Side-chain replacements in a nanobody modelled against a class II aldolase

The target was a class II aldolase, or possibly one domain of it. The site was a mostly loop-built surface with contributions from helices and strands, presenting basic, acidic and hydrophobic side chains. The binder was a 112-residue nanobody (VHH), numbered sequentially along the chain rather than by an antibody scheme. All structures and effects on binding here were computed, so they are plausible estimates and not measurements.

Target sequence: MLETICETLVDAYKRNWITSRDGNVSIRHHDRDHFYITPSGVRKQTLQPDQFKKIKLLESSWEELEYTDISRSLKPSGEIPLHYGLQKKMGQHSNEVRVVVHLHPTYCIAAMHAGIDLSTISESFPELNRYTRVAPNVLDVEPISQQLADQCHANLQLDDKGFIGYDIVGIKGHGVVAIDVTPWRAYEHIERLEHICKIVLASGKNSK

Starting nanobody sequence: EVQLVESGGGLVQAGGSLRLSCVASGIDIDGNVLAWYRQPPGNERDWVATIYDDESNYADSVKGRFTVSRDNAKNTLYLQMNSLEPEDTATYYCWDRRARIWGQGTLVTVSS

The predicted pose of the binder on its target:
């Protein structure tokens, strides 16, 4: 549901997890040969459902489809190789709704900058593990690339049937990617991890 | 230990109905994403239906005939199958996304 994605981006902006023109989200409904993705260069806190770009999944590429008159003048997110790579593989046999959320939460990024692999946080926070499985960080990858999608796919342990071993992965120096079947479920993986990263960083500063 | 146990499969004539159950233990299904999959003889496992919160989604081949539901108090997922066709013959599995586990499956055979 595109309206729900817009609601999550309003919230992400209010929390300073994005600036106005960054952040991107895609959704693929079950049994579809296409997905919807946020446009580039548009303020995400005022994004409307009719501004989304509709993207056809091809064997080795993607193709923009017509959606609305307003969306026709817009370009898809520059991070579309990431979303294409994940959305293409996730839907092959499971056919569940798939939402990919990419945001820039401050404390997740700060923790990775401080040398923390976000996957190790769960060892100290059992509550996180009950709801959100954190993959090992993606390192040393060019943003806006097929390599980024391939590394996220590998670290999330996404199989050829579209099942994943983890819900969220950090990209060092960049942000996080979360995956679930609804916009709010994917968003809440980021919210949980961000909250715990804030605690970890605050406790480390206090102990010194 | 987390387990999912399917039951309610059997032999049924075309046009008939069955209700499958999946009882979970070791986890609470409330707030989980739960799904039914099926594996026809000699084929790969295919998605049938998913339920999360108050939303349900279905494969086109079963839409209008199958209904997924859950009873959180009994920690149980259900699949009501109506107007069964021979093509619905398969082993049916439940799946819990959080636990990332399958049940052992229950066989449904639909005769013509």
């Amino acid at each position: 549901m595109l309206e729900t994605i817009c609601e999550t981006l309003v919230d992400a902006y209010k929390r300073n997890w994005i600036t106005s023109r960054d952040g991107n989200v895609s959704i693929r409904h079950h049994d579809r040969d296409h997905f919807y993705i946020t446009p580039s260069g548009v303020r995400k806190q005022t994004l409307q459902p009719d501004q989304f770009k509709k993207i056809k999944l091809l064997e080795s590429s993607w193709e923009e489809l017509e959606y609305t008159d307003i969306s026709r003048s817009l370009k898809p997110s520059g991070e579309i190789p990431l979303h294409y790579g994940l959305q293409k593989k996730m839907g092959q046999h499971s056919n569940e709704v798939r939402v990919v959320v990419h945001l820039h939460p401050t404390y997740c990024i700060a923790a990775m900058h401080a040398g923390i692999d976000l996957s190790t946080i769960s060892e100290s926070f059992p509550e996180l593990n009950r709801y959100t499985r954190v993959a090992p960080n993606v390192l040393d990858v060019e943003p806006i690339s097929q390599q980024l999608a391939d590394q996220c796919h590998a670290n999330l342990q996404l199989d050829d049937k579209g099942f994943i071993g983890y819900d969220i992965v950090g990209i060092k120096g960049h942000g996080v990617v979360a995956i679930d079947v609804t916009p709010w479920r994917a968003y809440e993986h980021i919210e949980r991890l961000e909250h715990i990263c804030k605690i970890v960083l605050a406790s480390g500063k206090n102990s010194k | 230990e987390v387990q999912l146990v399917e039951s309610g499969g059997g032999l049924v004539q075309a046009g008939g109905s069955l209700r499958l159950s999946c009882v979970a233990s070791g986890i609470d299904i409330d707030g989980n994403v739960l799904a039914w999959y099926r594996q026809p003889p000699g084929n790969e496992r295919d998605w049938v239906a998913t339920i999360y919160d108050d939303e349900s989604n279905y494969a086109d081949s079963v839409k209008g005939r199958f209904t997924v539901s859950r009873d959180n108090a009994k920690n149980t997922l259900y699949l009501q199958m109506n107007s069964l066709e021979p093509e619905d013959t398969a082993t049916y599995y439940c799946w819990d996304r959080r636990a990332r586990i399958w049940g052992q499956g229950t066989l449904v055979t639909v005769s013509s």

In the starting model, binder V33 (CDR1) and Y52 (CDR2) lay against target V181, while binder R97 and R100 (CDR3) paired with target D180 and D167. Binder Y37, W95 and W102 gathered around target F163. Each design was made from the current lead, initially this nanobody, and compared with it. Replacement positions always refer to the binder.

Design 1 replaced G with D at position 31 (CDR1), and R with Q at 98 and A with P at 99 (CDR3). Predicted binding was essentially unchanged, and it was not kept. Binder D31 retained the backbone hydrogen bond to target R185. Binder Q98 gave up the arginine's packing against target R130 and backbone bond to R133, while binder P99 only grazed R133.

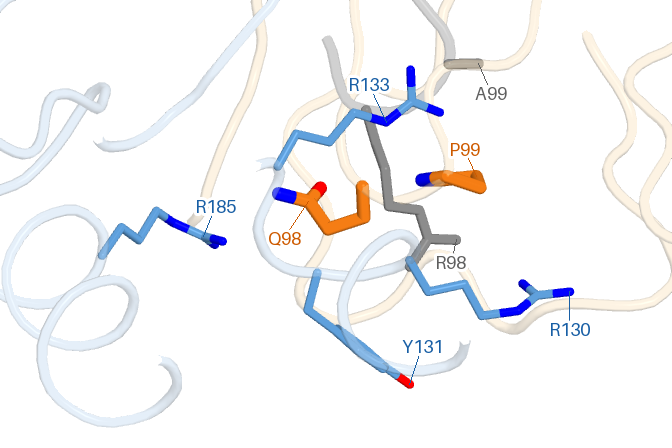
R to Q at 98 and A to P at 99 near target R130, Y131, R133 and R185, with old side chains gray, new ones orange and target residues blue. Each close-up shows one of several predicted models, with close polar atoms joined by dashes; the text follows the consensus of the predictions, so the two can differ.

Design 2 changed D to Y at position 30 and N to D at 32 (CDR1), and Y to F at 58 (CDR2). It was predicted to bind better and became the current lead. Positions 30 and 32 had no persistent target contact before or after, and position 58 lost its backbone bond to target H30. Binder Y37 gained a hydrogen bond to target S94, but the contacts did not clearly explain the result.

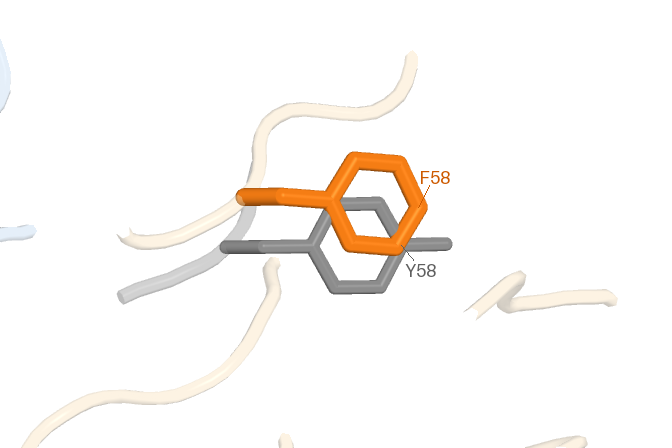
Y to F at 58, with no target residue close enough to be drawn.

Design 3, with N to E at position 57 (CDR2) and R to Q at 98, was predicted to bind worse and was dropped. Binder E57 merely brushed target M1 and V97. Binder Q98 removed a positive charge beside target R130 and made a backbone bond to R133. These changes looked favorable, leaving the loss largely unexplained, although binder R100 came away from target G165.

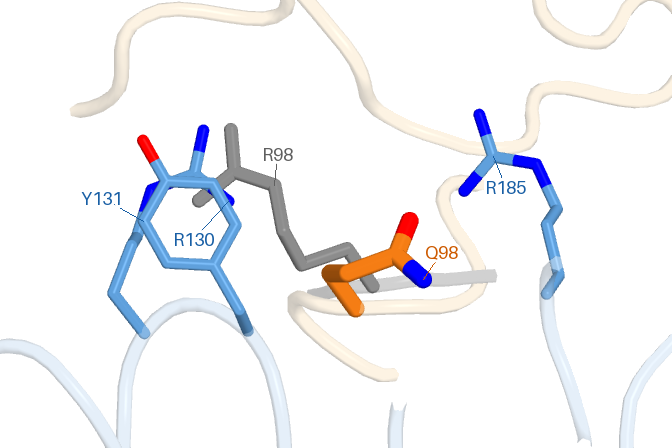
R to Q at 98, with target R130, Y131 and R185.

Design 4 combined Y to T at position 52 with R to V at 100, for a predicted loss, and was set aside. Binder T52 touched target R185 instead of covering V181 and T182. Valine at 100 could reproduce neither the salt bridge to target D167 nor the hydrogen bond to the I164 backbone. Either shortening could have been responsible.

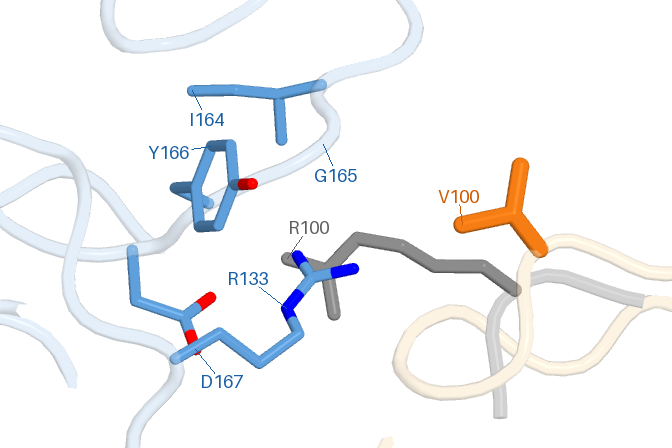
R to V at 100, with target R133, I164, G165, Y166 and D167.

Design 5 paired N to E at position 57 with A to P at 99. Predicted binding stayed about level, and the current lead stood. Binder E57 now formed a salt bridge with target R98 and a hydrogen bond to N95, while binder P99 made no lasting contact. Binder Y37 and W47 lost their contacts with target E96, perhaps offsetting the new pair.

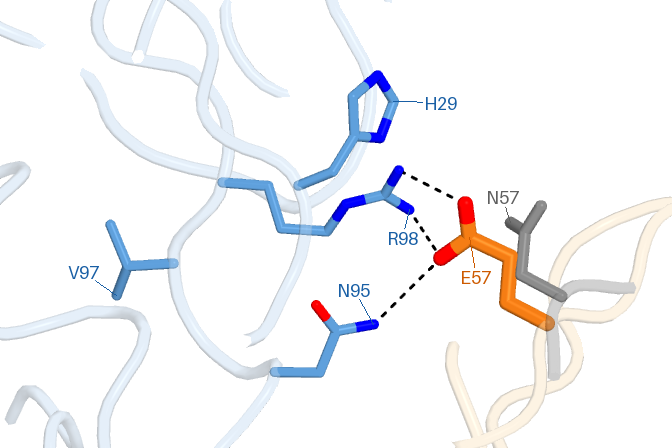
N to E at 57, with target H29, N95, V97 and R98.

Design 6 changed D to N at position 32 and R to E at 97. It was predicted to bind far more weakly and was discarded. No reliable binding arrangement emerged. Binder R97 had bridged target D167 and D180 and bonded to the I179 backbone, so a glutamate there would probably be repelled. Position 32 had made no stable contact.

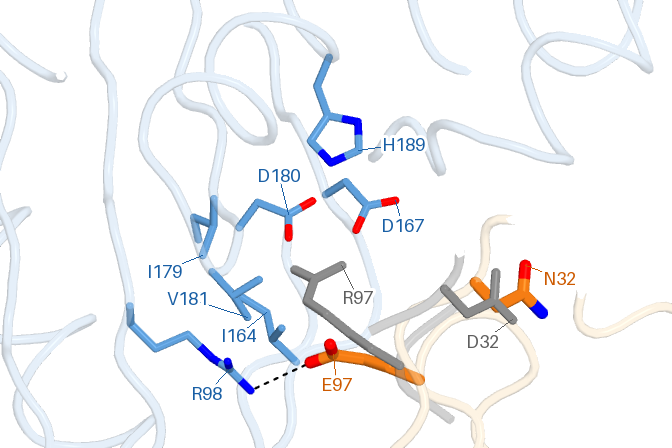
R to E at 97 and D to N at 32, with target R98, I164, D167, I179, D180, V181 and H189.

Design 7 made R to Q at position 98 and A to P at 99, giving a predicted gain and a new current lead. Binder Q98 rested lightly near target R130, Y131, R133 and R185, without the arginine's like charge. Position 99 gained a backbone bond to target R133, possibly because proline restrained the loop. Each replacement had appeared in earlier designs without benefit, suggesting that context mattered.

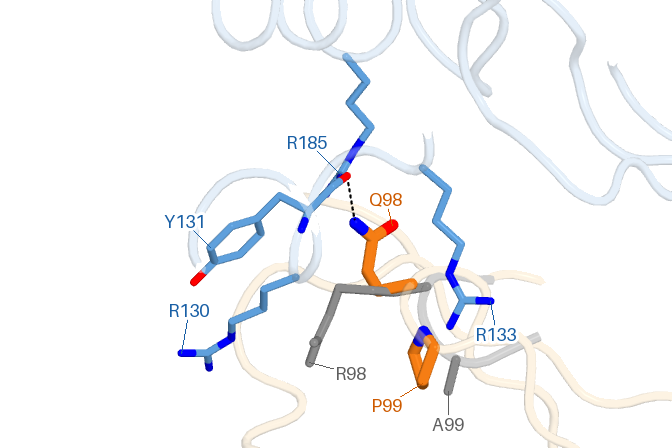
R to Q at 98 and A to P at 99, with target R130, Y131, R133 and R185.

Design 8 introduced G to D at position 31 and N to E at 57. It was predicted to bind more tightly and became the current lead. Binder D31 kept the backbone bond to target R185, and binder E57 formed a salt bridge with target R98. Binder D60 also paired with target R32, and binder W95 bonded to target E96. Added negative charge plausibly suited the target's arginines, though the replacements were not tested separately.

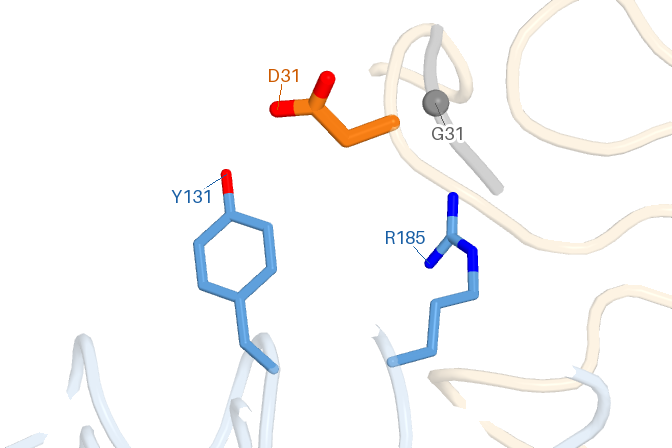
G to D at 31, with target Y131 and R185.

Design 9, carrying V to W at position 33 and R to Q at 100, gave a large predicted loss and was rejected. The complex could not be modelled with confidence. Binder V33 had fitted against target V181 and R185, where tryptophan may have been too bulky. Glutamine lacked the charge with which binder R100 had held target D167.

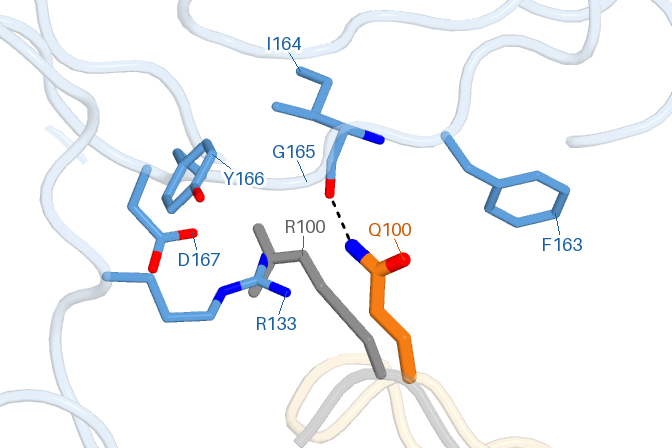
R to Q at 100, with target R133, F163, I164, G165, Y166 and D167.

Design 10 changed D to T at position 28 (CDR1) and Y to L at 52. It was predicted to bind much worse and was not retained. Position 28 lost its backbone bond to target R130, and binder I27 and D32 also let go of that arginine. Binder L52 shifted from target V181 and T182 to R185, suggesting that hydrophobicity alone could not substitute for the tyrosine ring.

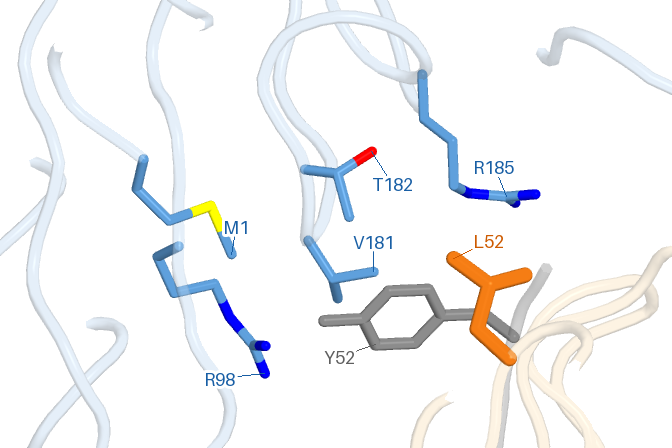
Y to L at 52, with target M1, R98, V181, T182 and R185.

Design 11 replaced W with Y at position 95 (CDR3) and R with V at 100. The predicted loss was large, and the current lead remained. Binder W95 had bonded to target E96 and pressed against F163, whereas the smaller tyrosine only skimmed F163. Binder V100 again gave up the D167 salt bridge and the bonds to the neighboring target backbone.

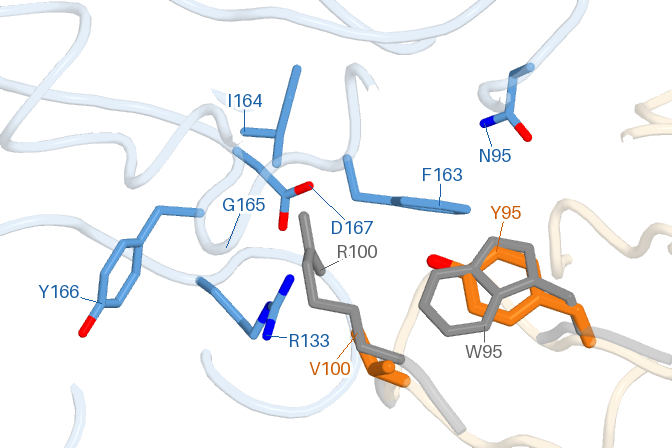
R to V at 100 and W to Y at 95, with target N95, R133, F163, I164, G165, Y166 and D167.

Design 12, with D to F at position 32 and V to A at 33, was predicted to bind more weakly and was dropped. In the current lead, binder D32 formed a salt bridge with target R130, which phenylalanine traded for contact with Y131. Binder A33 still reached target R185 but not V181, and binder Y52 also left V181. The new aromatic contact apparently did not compensate.

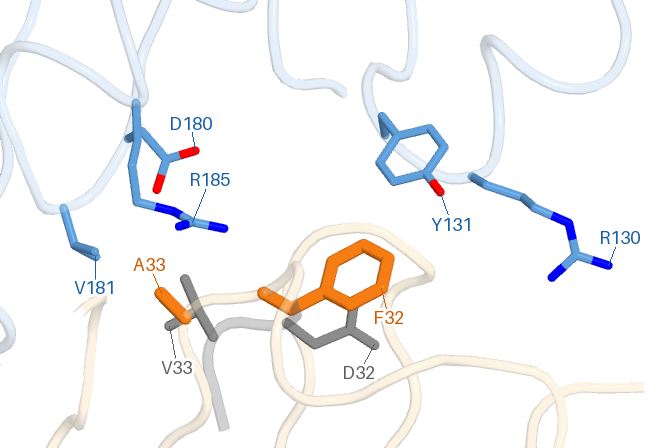
V to A at 33 and D to F at 32, with target R130, Y131, D180, V181 and R185.

Design 13 changed I to V at position 27 (CDR1) and Y to T at 52. It was predicted to bind far worse and was discarded. Both shorter side chains kept only glancing contact, binder V27 with target R130 and binder T52 with target V181 and T182. The salt bridge from binder E57 to target R98 also disappeared. Both positions may have needed their original reach.

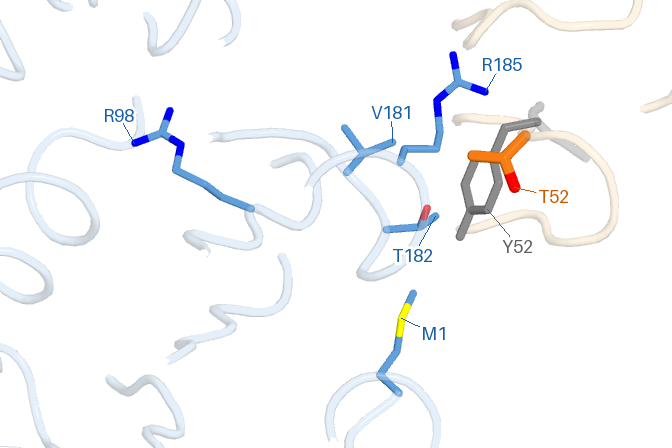
Y to T at 52, with target M1, R98, V181, T182 and R185.

Design 14 combined D to I at position 28 with R to E at 97, for a large predicted loss, and was rejected. No dependable placement was found. By now binder R97 engaged target E96 as well as D167 and D180. As in design 6, reversing its charge amid these acids was the likely problem, although neither design isolated it.

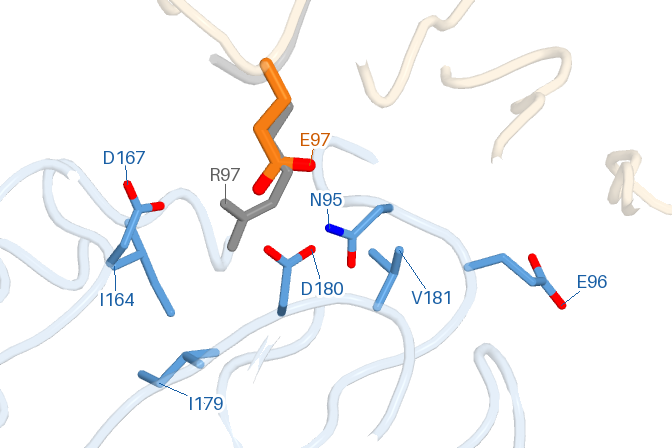
R to E at 97, with target N95, E96, I164, D167, I179, D180 and V181.

Design 15 made D to E at position 28, R to N at 97 and R to L at 100. It was predicted to bind much more weakly and was not kept. Its position on the target was uncertain. The replacement at 28 preserved charge, but the other two removed both binder arginines that had paired with target D167, a more probable cause.

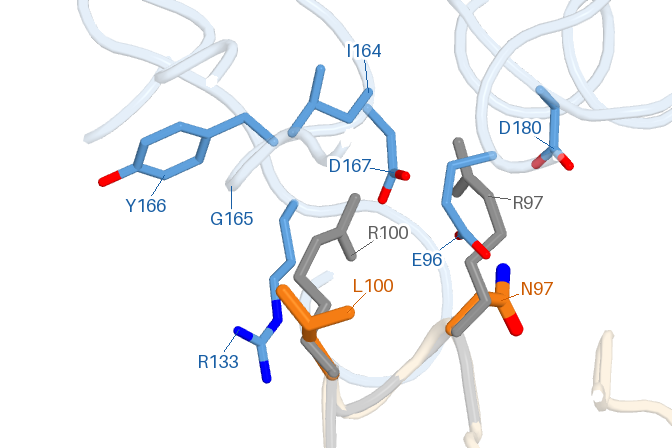
R to N at 97 and R to L at 100, laid onto the earlier design's pose, with target E96, R133, I164, G165, Y166, D167 and D180.

Design 16 changed Q to N at position 98 and P to A at 99. A predicted loss followed, leaving the current lead in place. Local contacts changed little, and binder A99 kept the backbone bond to target R133, so that bond did not require proline. Binder W95 and R100 lost hydrogen bonds to target E96 and G165, respectively, perhaps reflecting a looser CDR3.

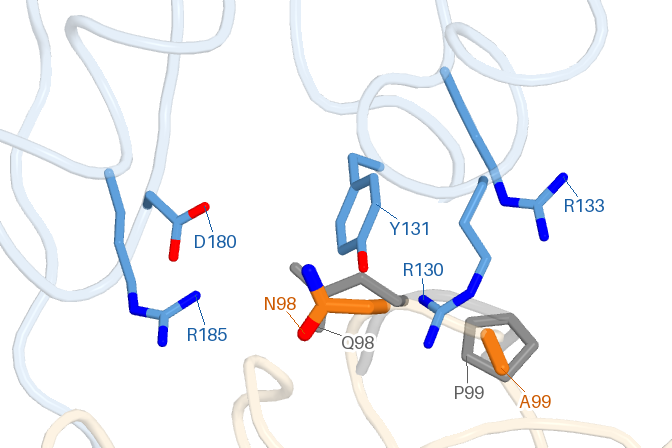
Q to N at 98 and P to A at 99, with target R130, Y131, R133, D180 and R185.

Design 17 replaced D with I at position 28, F with Y at 58 and R with Q at 97. It was predicted to bind worse and was set aside. Binder I28 kept the backbone bond to target R130, and binder Y58 only brushed target H30. Binder Q97 hydrogen-bonded to target D180 but could form no salt bridges. A long, neutral donor thus seemed only a partial substitute for arginine.

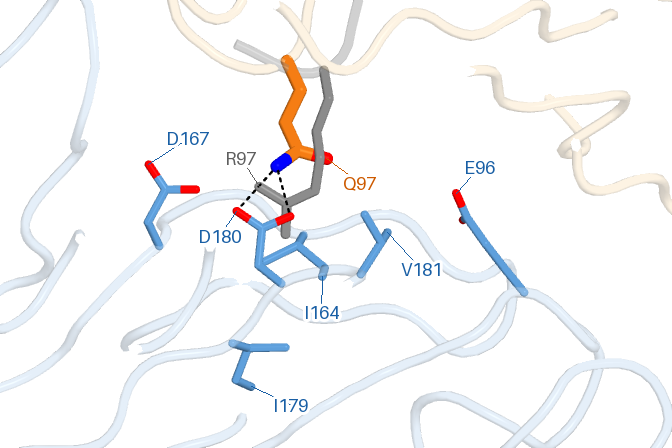
R to Q at 97, with target E96, I164, D167, I179, D180 and V181.

Design 18 changed R to I at position 97, P to I at 99 and R to F at 100. It gave a large predicted loss and was discarded. No trustworthy complex was obtained. Hydrophobic side chains could supply none of the arginines' salt bridges or hydrogen bonds, and would probably leave the target's acids without partners.

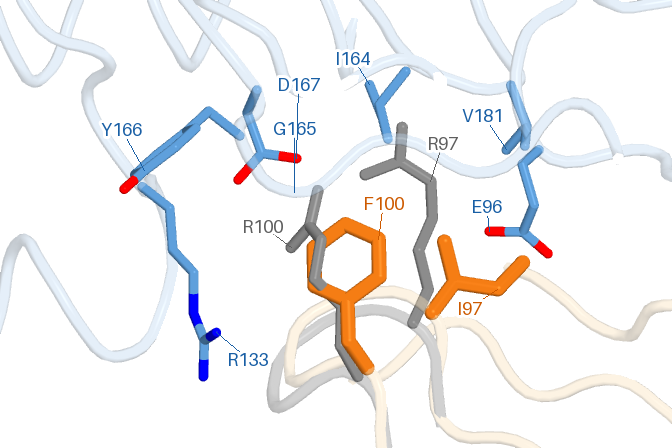
R to F at 100 and R to I at 97, laid onto the earlier design's pose, with target E96, R133, I164, G165, Y166, D167 and V181.

Design 8 was the best overall, carrying the replacements from designs 2, 7 and 8: Y30, D31, D32, E57, F58, Q98 and P99. It was predicted to bind far better than the starting nanobody, with a confidently modelled interface.

Final nanobody sequence: EVQLVESGGGLVQAGGSLRLSCVASGIDIYDDVLAWYRQPPGNERDWVATIYDDESEFADSVKGRFTVSRDNAKNTLYLQMNSLEPEDTATYYCWDRQPRIWGQGTLVTVSS

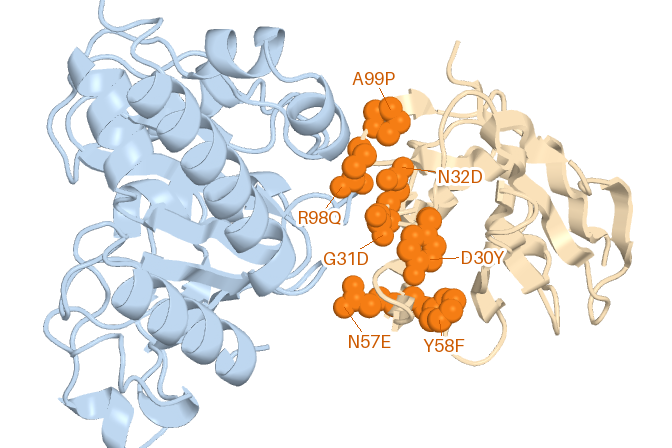
The whole final complex, with the target pale blue, the binder pale orange and side chains that differ from the start as orange spheres.

Because replacements always came in groups, the preferences of single positions remained inferences. The predictions favored arginine at binder position 97, facing target E96, D167 and D180, and at 100, reaching target D167 and the I164 and G165 backbone. Around these they favored acids, with binder D32, E44, D53, E57 and D60 meeting target R130, K161, R185, R98 and R32, respectively. Glutamine at 98 followed by proline at 99 suited the arginine-rich patch beside CDR3.

For packing, the predictions favored binder Y52 and V33 over target V181, binder I27 against target R130, and binder W95 with Y37 and W102 around target F163. They argued against acidic or neutral residues at 97, uncharged residues at 100, smaller side chains at 27, 52 or 95, a change of size at 33, and an aromatic in place of the acid at 32.